Edits to a minibinder against a bacterial superoxide dismutase

The starting design is an 87-residue helical minibinder that rests mainly on its first and fifth helices. Its target is a bacterial superoxide dismutase, possibly a single domain of the protein. All structures and binding effects described here are computed predictions, not measurements.

Target sequence: MYRVIEMYGDYEPWWFIEGWEEDVIMSQSFDKYYDALKYYKSCWFELEKKNPLYKSRSDLMTIFWDPADKRWCDECDEYLQQYHSLALLQDEQVIPDEKLRPGYEKQTGQEKHRSCRMKWR

Starting binder: SKRKARKAIVMMLKVMPSYAAEAIVDYLEPIAKGEMTPKQALAQLEKELADLSEEDKQDLRQIMKLVEENGISEQQVKNFANGLKGQ

This is the structural model for those sequences.
């Protein structure tokens, strides 16, 4: 079972922070890998049109963001970068190593950093 | 909440030097298996990471406190390790 998901939130998809399913805004399931991959690529190009920056990984996960899209985090006492994210999952996990796509490893510009050191205490 | 605690841990791992974040995650595995306590891991990490800034040392202490208060599973440790690869 393959699933293509889009998420929107404070974190890149590859952390799989507990409760990450709450950030999912679109999900489509597929029986066949290449149907999922075709859909992933379609979504990828649509998100690229809407966002100036991206980081795409060979394991079929991508973050898209706009530096201006930040939201105040009371817990952090800081503005957090928001990400639109896309992932192709196999059995709810990262695709296995034999399915990695090195040609998908690419990114725009410099990485964004974040700092949140406070309110968790 | 555990979700908020996990978010805080990720934020702190992202801002510290890679070698430190990797060392911390390496110690989370024995904690998740019940082979080591967060207090024991912190004692070792403070020795290994003595060169960190005081700000990063405070984050190290906060990470271990959150792990102690909320627990951690082996799957969550794998997720943290996977996230560090994306940095």

Binder helix 1 runs along target Tyr11, Trp15 and Ile17, with its basic side chains meeting acidic residues that include Asp10, Glu12, Asp23 and Glu75. Helix 5 lies against target Trp14, Trp15 and Phe16, and helix 4 reaches target Arg117. Each variant is built on the best design so far, called the parent sequence, and compared with it.

1. The first variant is Glu55Ala/Phe80Leu/Gly83Ile. Glu55 in helix 4 forms a salt bridge with target Arg117, while in helix 5 Phe80 grazes target Trp15 and Gly83 grazes Trp14 and Trp15. The edits leave the predicted hold on the target looser, and no reliable placement emerges. The lost charge pair or crowding near the tryptophans could be responsible.

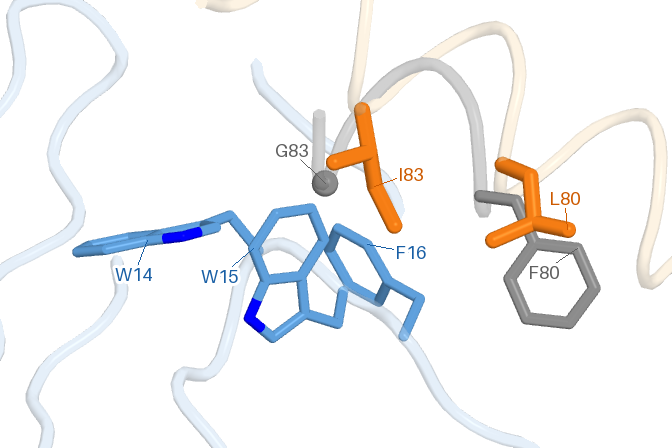
Gly83Ile and Phe80Leu near Trp14, Trp15 and Phe16, with old side chains in gray, new ones in orange and target residues in blue. These views use one predicted model apiece and draw its polar contacts as dashes; some don't hold up in repeat predictions, and the text doesn't count them.

2. Lys7Ile/Asp59His replaces two charged residues. Lys7 in helix 1 pairs with target Asp10 and touches Tyr11 and Ile17, and Asp59 in helix 4 pairs with target Arg117. So edited, the binder is predicted to bind more strongly, and this becomes the parent sequence. The pose shifts: Ile7 rests against target Asp10, Tyr11 and Ile17, His59 has no lasting partner, and binder Arg6 gains a salt bridge to target Glu18. The new seating may explain the gain, which cannot be assigned to either edit.

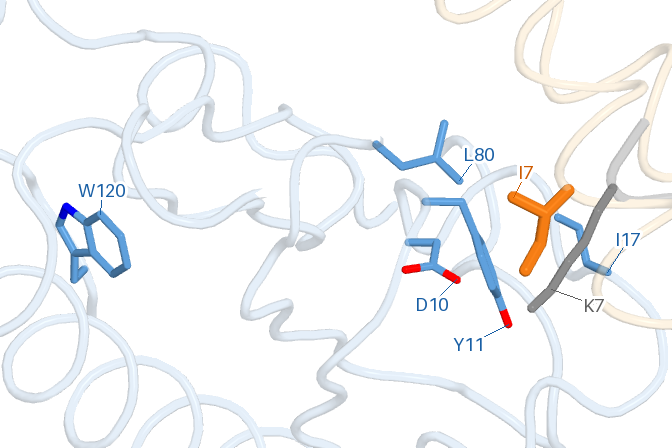
Lys7Ile with target Asp10, Tyr11 and Ile17.

3. Ala5Tyr/Lys14Met alters helix 1, where Ala5 brushes target Glu75 and Lys14 pairs with target Glu12 while lying against Trp15. In the modelled complex this variant binds far less favorably than the parent sequence. Its position is uncertain. Methionine cannot keep the salt bridge, a plausible cost, although the bulky tyrosine may also interfere.

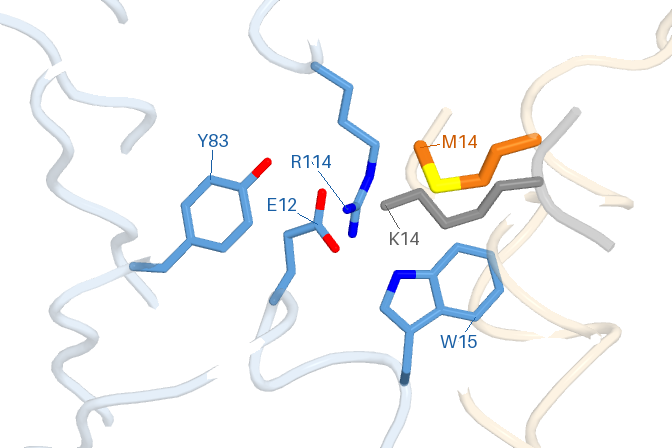
Lys14Met with target Glu12, Trp15 and Tyr83.

4. Ser1Leu changes the binder's first residue, whose backbone hydrogen-bonds to target Glu75. With this edit, the computed complex seems more loosely bound. Leu1 makes no persistent contact, and binder Arg3 loses its salt bridge to target Asp23. A small polar residue may suit the start of this helix better.

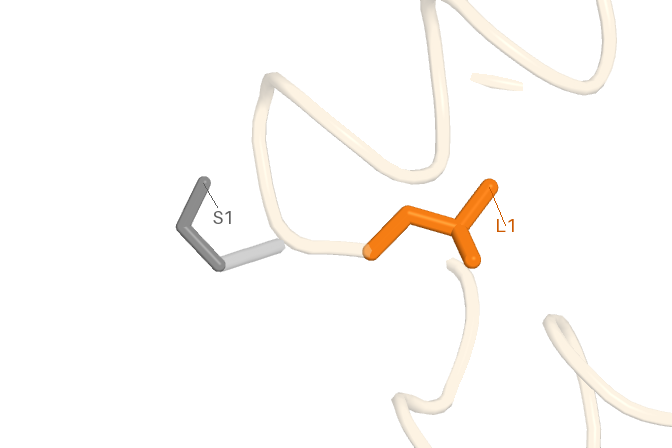
Ser1Leu, with the old binder laid onto the new pose and no target residue near enough to draw.

5. Gln76Leu/Gly86Glu edits helix 5 and the loop after it. Gln76 touches target Ile17 and Glu18 and hydrogen-bonds to the Glu18 backbone, while Gly86 is only just in reach of target Lys55 and Arg57. The pair loosens the predicted hold and leaves the placement unresolved. Leucine cannot supply a side-chain hydrogen bond, and glutamate may restrict the loop.

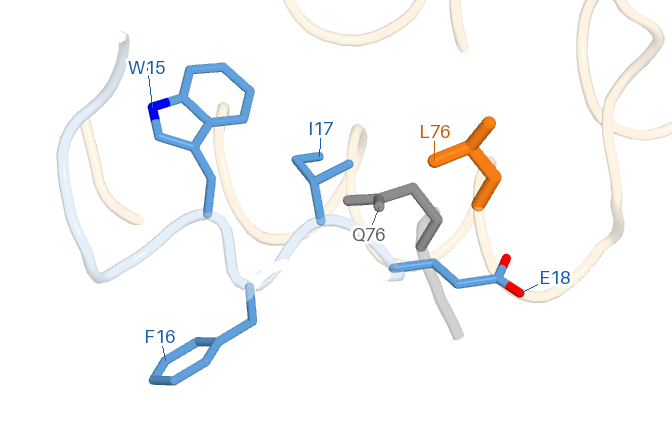
Gln76Leu with target Trp15, Phe16, Ile17 and Glu18.

6. Lys4Glu/Met11Gln/Lys14Tyr changes the contact face of helix 1. Lys4 pairs with target Asp10 and touches Glu75, Met11 lies against target Glu78 and Leu80, and Lys14 meets target Glu12 and Trp15. This binder is expected to bind much less strongly, and it finds no dependable pose. Removing positive charge and adding negative charge opposite an acidic surface is the likely problem.

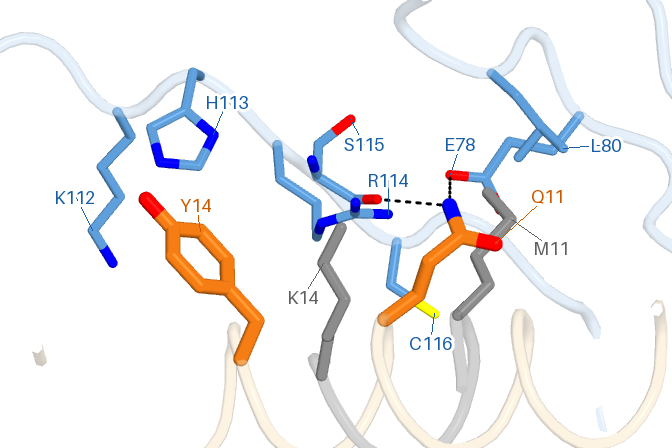
Met11Gln and Lys14Tyr with target Glu78, Leu80 and Lys112 through Cys116.

7. Lys14Arg keeps the positive charge at the position that meets target Glu12 and Trp15. The modelled variant binds less favorably than the parent sequence, with no well-defined placement. Since this is the only edit, shape appears to matter here as well as charge: the broad guanidinium group may fit poorly where the slimmer lysine sits.

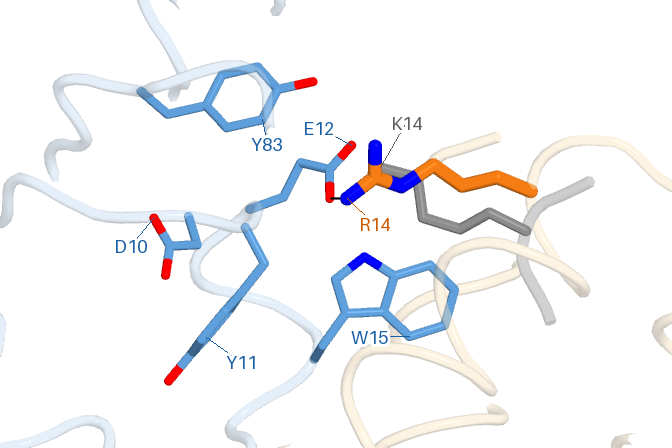
Lys14Arg with target Glu12, Trp15 and Tyr83.

8. Gln75His changes a helix 5 residue that only skims target Glu18. The predicted complex seems about as tightly bound as before, and the parent sequence is kept. His75 skims the same residue, and binder Gln76 loses contact with target Ile17. This peripheral position probably contributes little with either side chain.

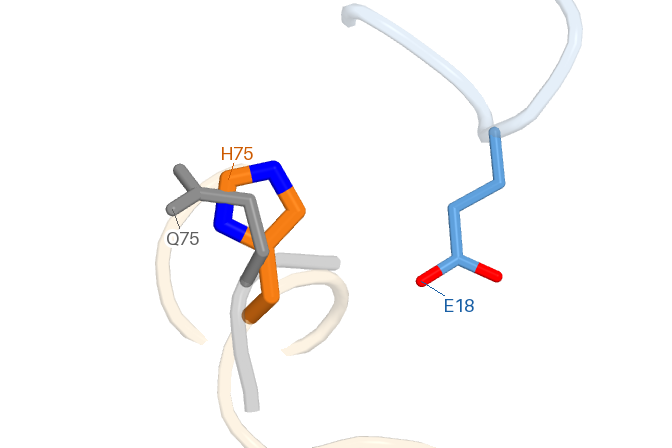
Gln75His with target Glu18.

9. Met11Leu/Lys14Arg replaces the methionine lying against target Glu78 and Leu80 and the lysine at target Glu12 and Trp15. The edits leave the computed hold looser. Leu11 touches target Leu80 and Met118, and Arg14 keeps the Glu12 salt bridge but not the Trp15 contact. That loss may explain why arginine also fares poorly alone, and the effect of leucine remains unclear.

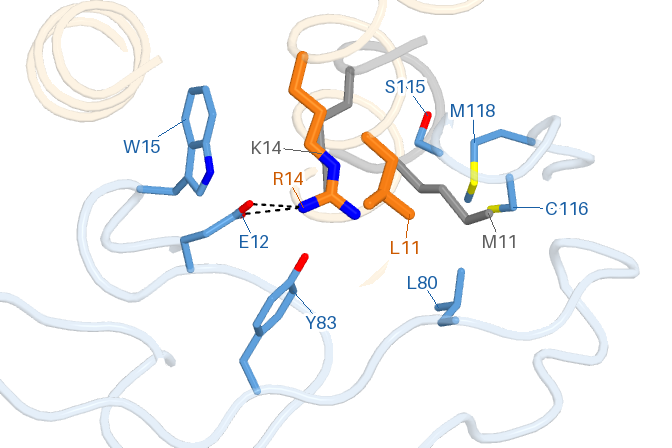
Met11Leu and Lys14Arg with target Glu12, Trp15, Leu80 and Met118.

10. Ile7Arg/Val10Lys puts charges at two nonpolar positions in helix 1. Ile7 touches target Asp10, Tyr11 and Ile17, and Val10 sits against target Trp15 and Ile17. The edited binder is predicted to bind less strongly, and its pose is unsettled. A charge on the hydrophobic patch under Val10 could be costly, but this variant cannot separate the edits.

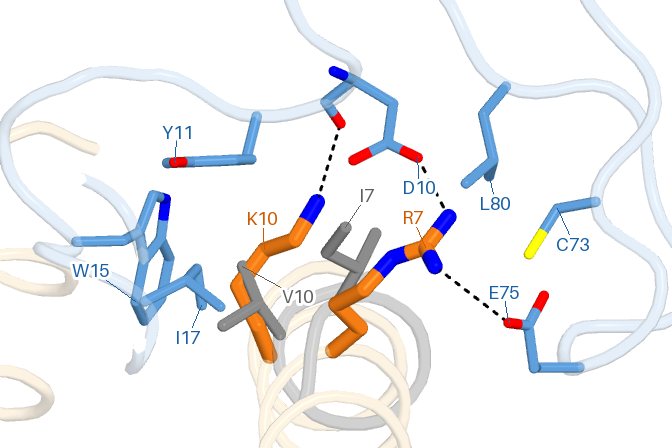
Ile7Arg and Val10Lys with target Asp10, Tyr11, Trp15 and Ile17.

11. Asn79Ile/Leu84Tyr edits helix 5. Asn79 lies against target Phe16 and hydrogen-bonds to its backbone, and Leu84 rests on target Trp15. In the model, the variant binds far less favorably than the parent sequence and cannot be placed reliably. Isoleucine gives up the hydrogen bond, and tyrosine may be too large beside Trp15.

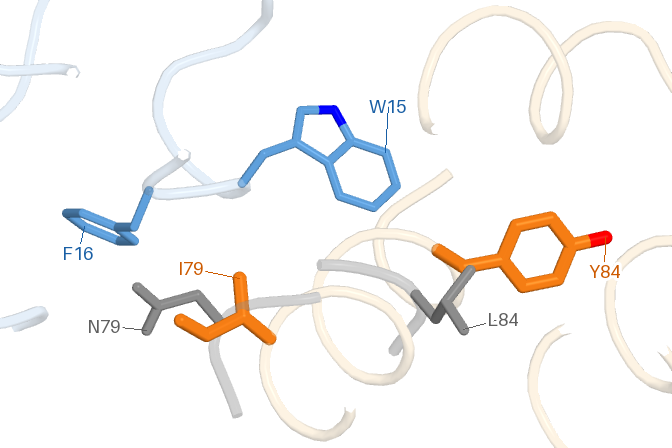
Asn79Ile and Leu84Tyr with target Trp15 and Phe16.

12. Lys4His/Lys14Arg replaces the lysine at target Asp10 and Glu75 and the one at target Glu12 and Trp15. With these edits, the predicted complex seems more loosely bound. The pose shifts, His4 hydrogen-bonds to target Glu75 without reaching Asp10, and Arg14 again keeps Glu12 but leaves Trp15. Either lost contact could contribute.

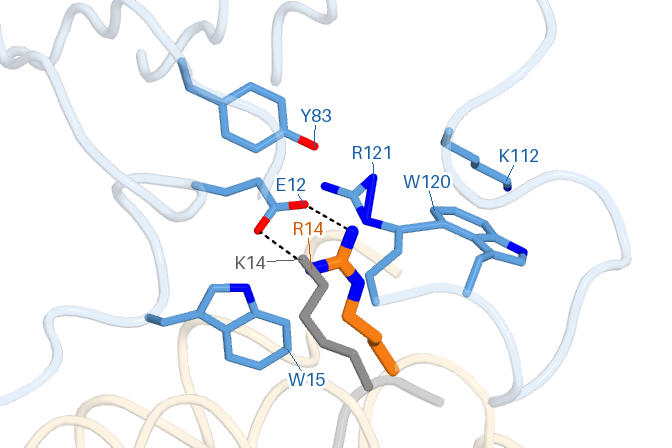
Lys14Arg with target Glu12, Trp15 and Tyr83.

13. Ile7Arg, on its own, replaces the isoleucine touching target Asp10, Tyr11 and Ile17. It tightens the predicted hold and is carried into the parent sequence. Arg7 forms a salt bridge with target Asp10 and lies against Tyr11, and binder Asn82 gains a hydrogen bond to the target Trp14 backbone. Arginine seems to suit both the acid and the neighboring ring, though charge alone may not explain this, since the original lysine also paired with Asp10. The result points to Val10Lys as the damaging edit in variant 10.

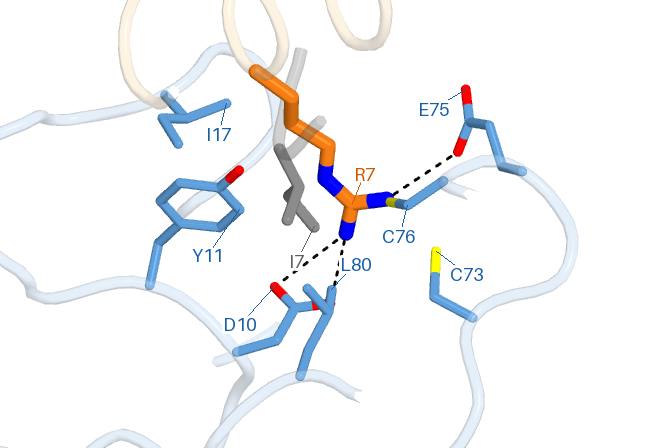
Ile7Arg with target Asp10, Tyr11, Ile17 and Glu75.

14. Arg6Met/Asn79Tyr/Phe80Trp spans both main helices. Arg6 now only brushes target Ile17, Asn79 lies against target Phe16, and Phe80 grazes target Trp15. This binder is expected to bind less strongly. Met6 stays marginal, Tyr79 hydrogen-bonds to the target Glu92 backbone, and Trp80 to that of Trp15. However, binder Asn82 and Gly83 lose hydrogen bonds to target Trp14, and Asn82 also to Arg57, suggesting that the larger rings displace the end of helix 5.

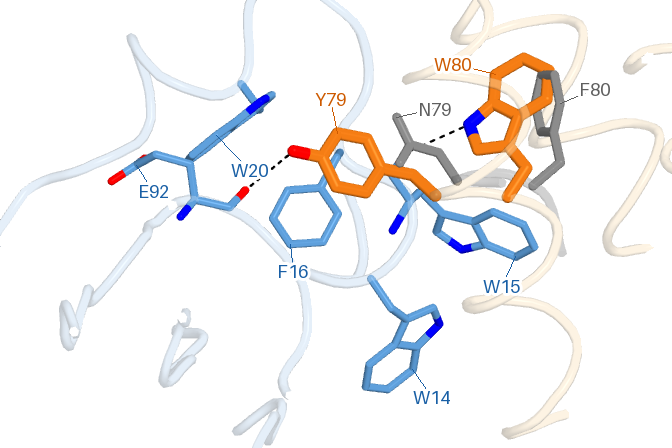
Asn79Tyr and Phe80Trp with target Trp14, Trp15, Phe16 and Glu92.

15. Val15Arg changes a helix 1 residue that has no regular target contact in the parent sequence. The modelled variant binds far less favorably. Arg15 does form a salt bridge with target Glu78, but hydrogen bonds from binder Gln75, Asn82 and Gly83 to target Gln93, Arg57 and Trp14, respectively, disappear. The new pair may come at the expense of the seating of helix 5.

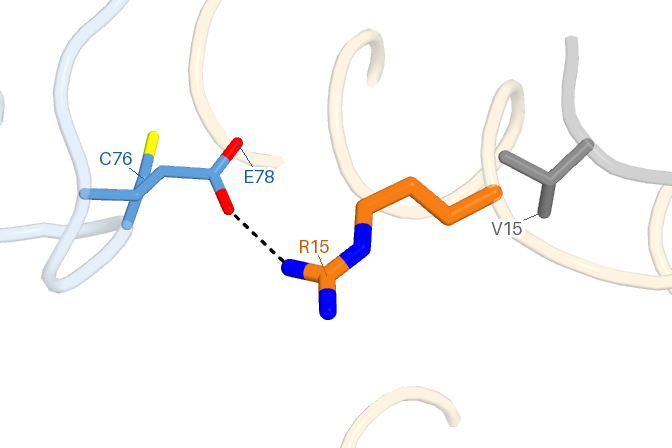
Val15Arg with target Cys76 and Glu78.

16. Met12Lys changes another helix 1 residue without a lasting target partner. With this edit, the computed complex seems more loosely bound. Lys12 also makes no contact, while binder Gln75 and Gly83 lose their hydrogen bonds to target Gln93 and Trp14. The effect appears indirect, perhaps arising within the binder's own fold.

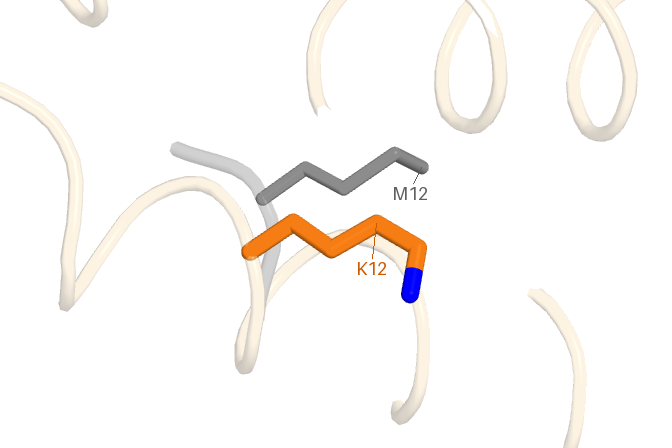
Met12Lys, with no target residue near enough to draw.

17. Arg6Gln/Met11Arg/Ala21Gln edits helices 1 and 2. Arg6 brushes target Ile17, Met11 now only grazes target Tyr11 and Glu78, and Ala21 has no regular contact. The edits leave the predicted hold much tighter, and the variant becomes the parent sequence. Gln6 lies against target Ile17 and Glu18 and hydrogen-bonds to the Glu18 backbone. Arg11 rests on target Cys76 and Leu80 and pairs with Glu78, while Gln21 stays clear of the target. Turning marginal positions into close, chemically matched contacts probably explains the gain, although no edit is tested alone.

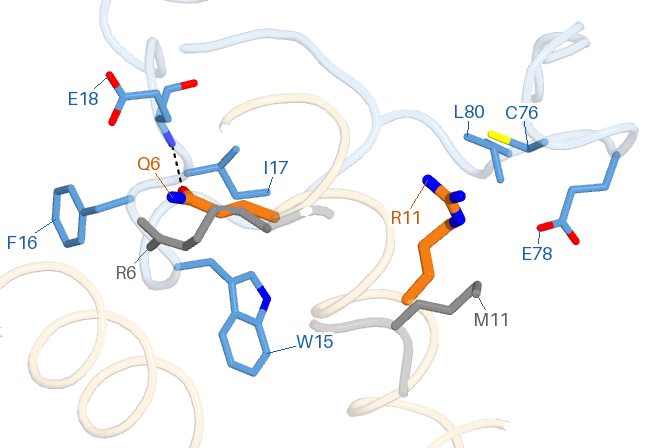
Met11Arg and Arg6Gln with target Ile17, Glu18, Cys76, Glu78 and Leu80.

18. Lys14Arg/Lys85Pro replaces the lysine at target Glu12 and Trp15 and a loop lysine that skims target Arg57. The edited binder is predicted to bind less strongly. Arg14 once more keeps Glu12 and loses Trp15, Pro85 has no partner, and binder Asn82 loses its hydrogen bonds to target Trp14 and Arg57. Proline may distort the end of helix 5, adding to the apparent cost of arginine.

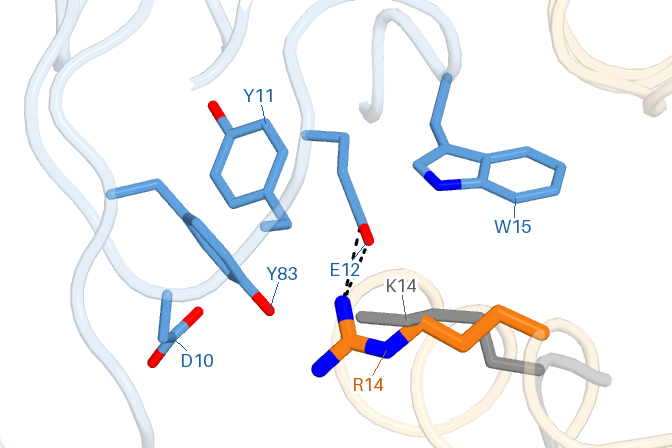
Lys14Arg with target Glu12, Trp15 and Tyr83.

19. Arg3Ile/Lys4Arg/Lys78Phe edits helices 1 and 5. Arg3 hydrogen-bonds to the backbone of target Glu18 and Gly19 and pairs with Asp23, Lys4 pairs with target Glu75, and Lys78 grazes target Gln93. In the modelled complex the variant binds far less favorably than the parent sequence. Ile3 retains only a touch on target Glu18, Arg4 keeps the Glu75 pair, and Phe78 contacts nothing steadily. Binder Arg7 also loses target Asp10. Removing the polar anchor at position 3 is the likeliest cause, though it is not isolated.

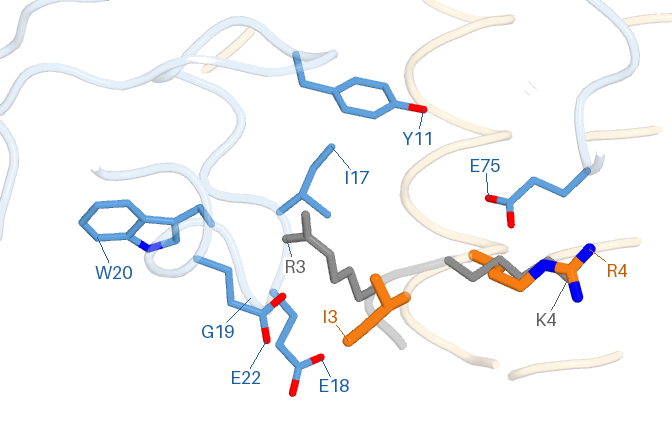
Arg3Ile and Lys4Arg with target Glu18, Gly19, Glu22 and Glu75.

The best design is variant 17, which differs from the start by Arg6Gln/Lys7Arg/Met11Arg/Ala21Gln/Asp59His. It is predicted to bind far better than the starting design, and its interface is modelled with confidence.

Final binder: SKRKAQRAIVRMLKVMPSYAQEAIVDYLEPIAKGEMTPKQALAQLEKELADLSEEDKQHLRQIMKLVEENGISEQQVKNFANGLKGQ

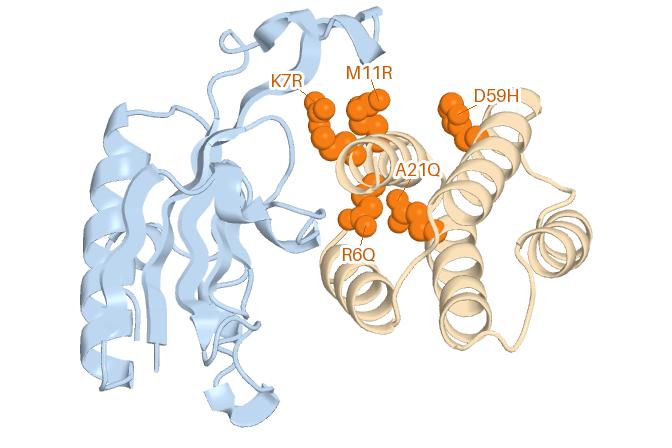
The whole final complex, with the target in pale blue, the binder in pale orange and side chains that differ from the start as orange spheres.

The predictions favor a binder whose first helix presents well-placed positive charges to the target's acidic residues: Arg3 to Asp23, Lys4 to Glu75, Arg7 to Asp10 and Glu75, Arg11 to Glu78, and Lys14 to Glu12. Position 14 appears to need lysine, which also lies against target Trp15. Between these charges, the favored design has a small nonpolar Val10 on target Trp15 and Ile17, and a polar Gln6 at the target Glu18 backbone. On helix 5, it uses the amides Gln76 and Asn82 to bond to the backbone of target Trp15 and Trp14, with Asn82 and Gly83 also engaging Arg57, Asn79 against Phe16 and Leu84 against Trp15.

The predictions disfavor adding positive charge indiscriminately, as at binder positions 10, 12 and 15, and placing leucine at position 1. On the weaker evidence of combined edits, they also disfavor removing the charges at positions 3, 4 and 14 or putting bulkier hydrophobic residues on the contact face of helix 5.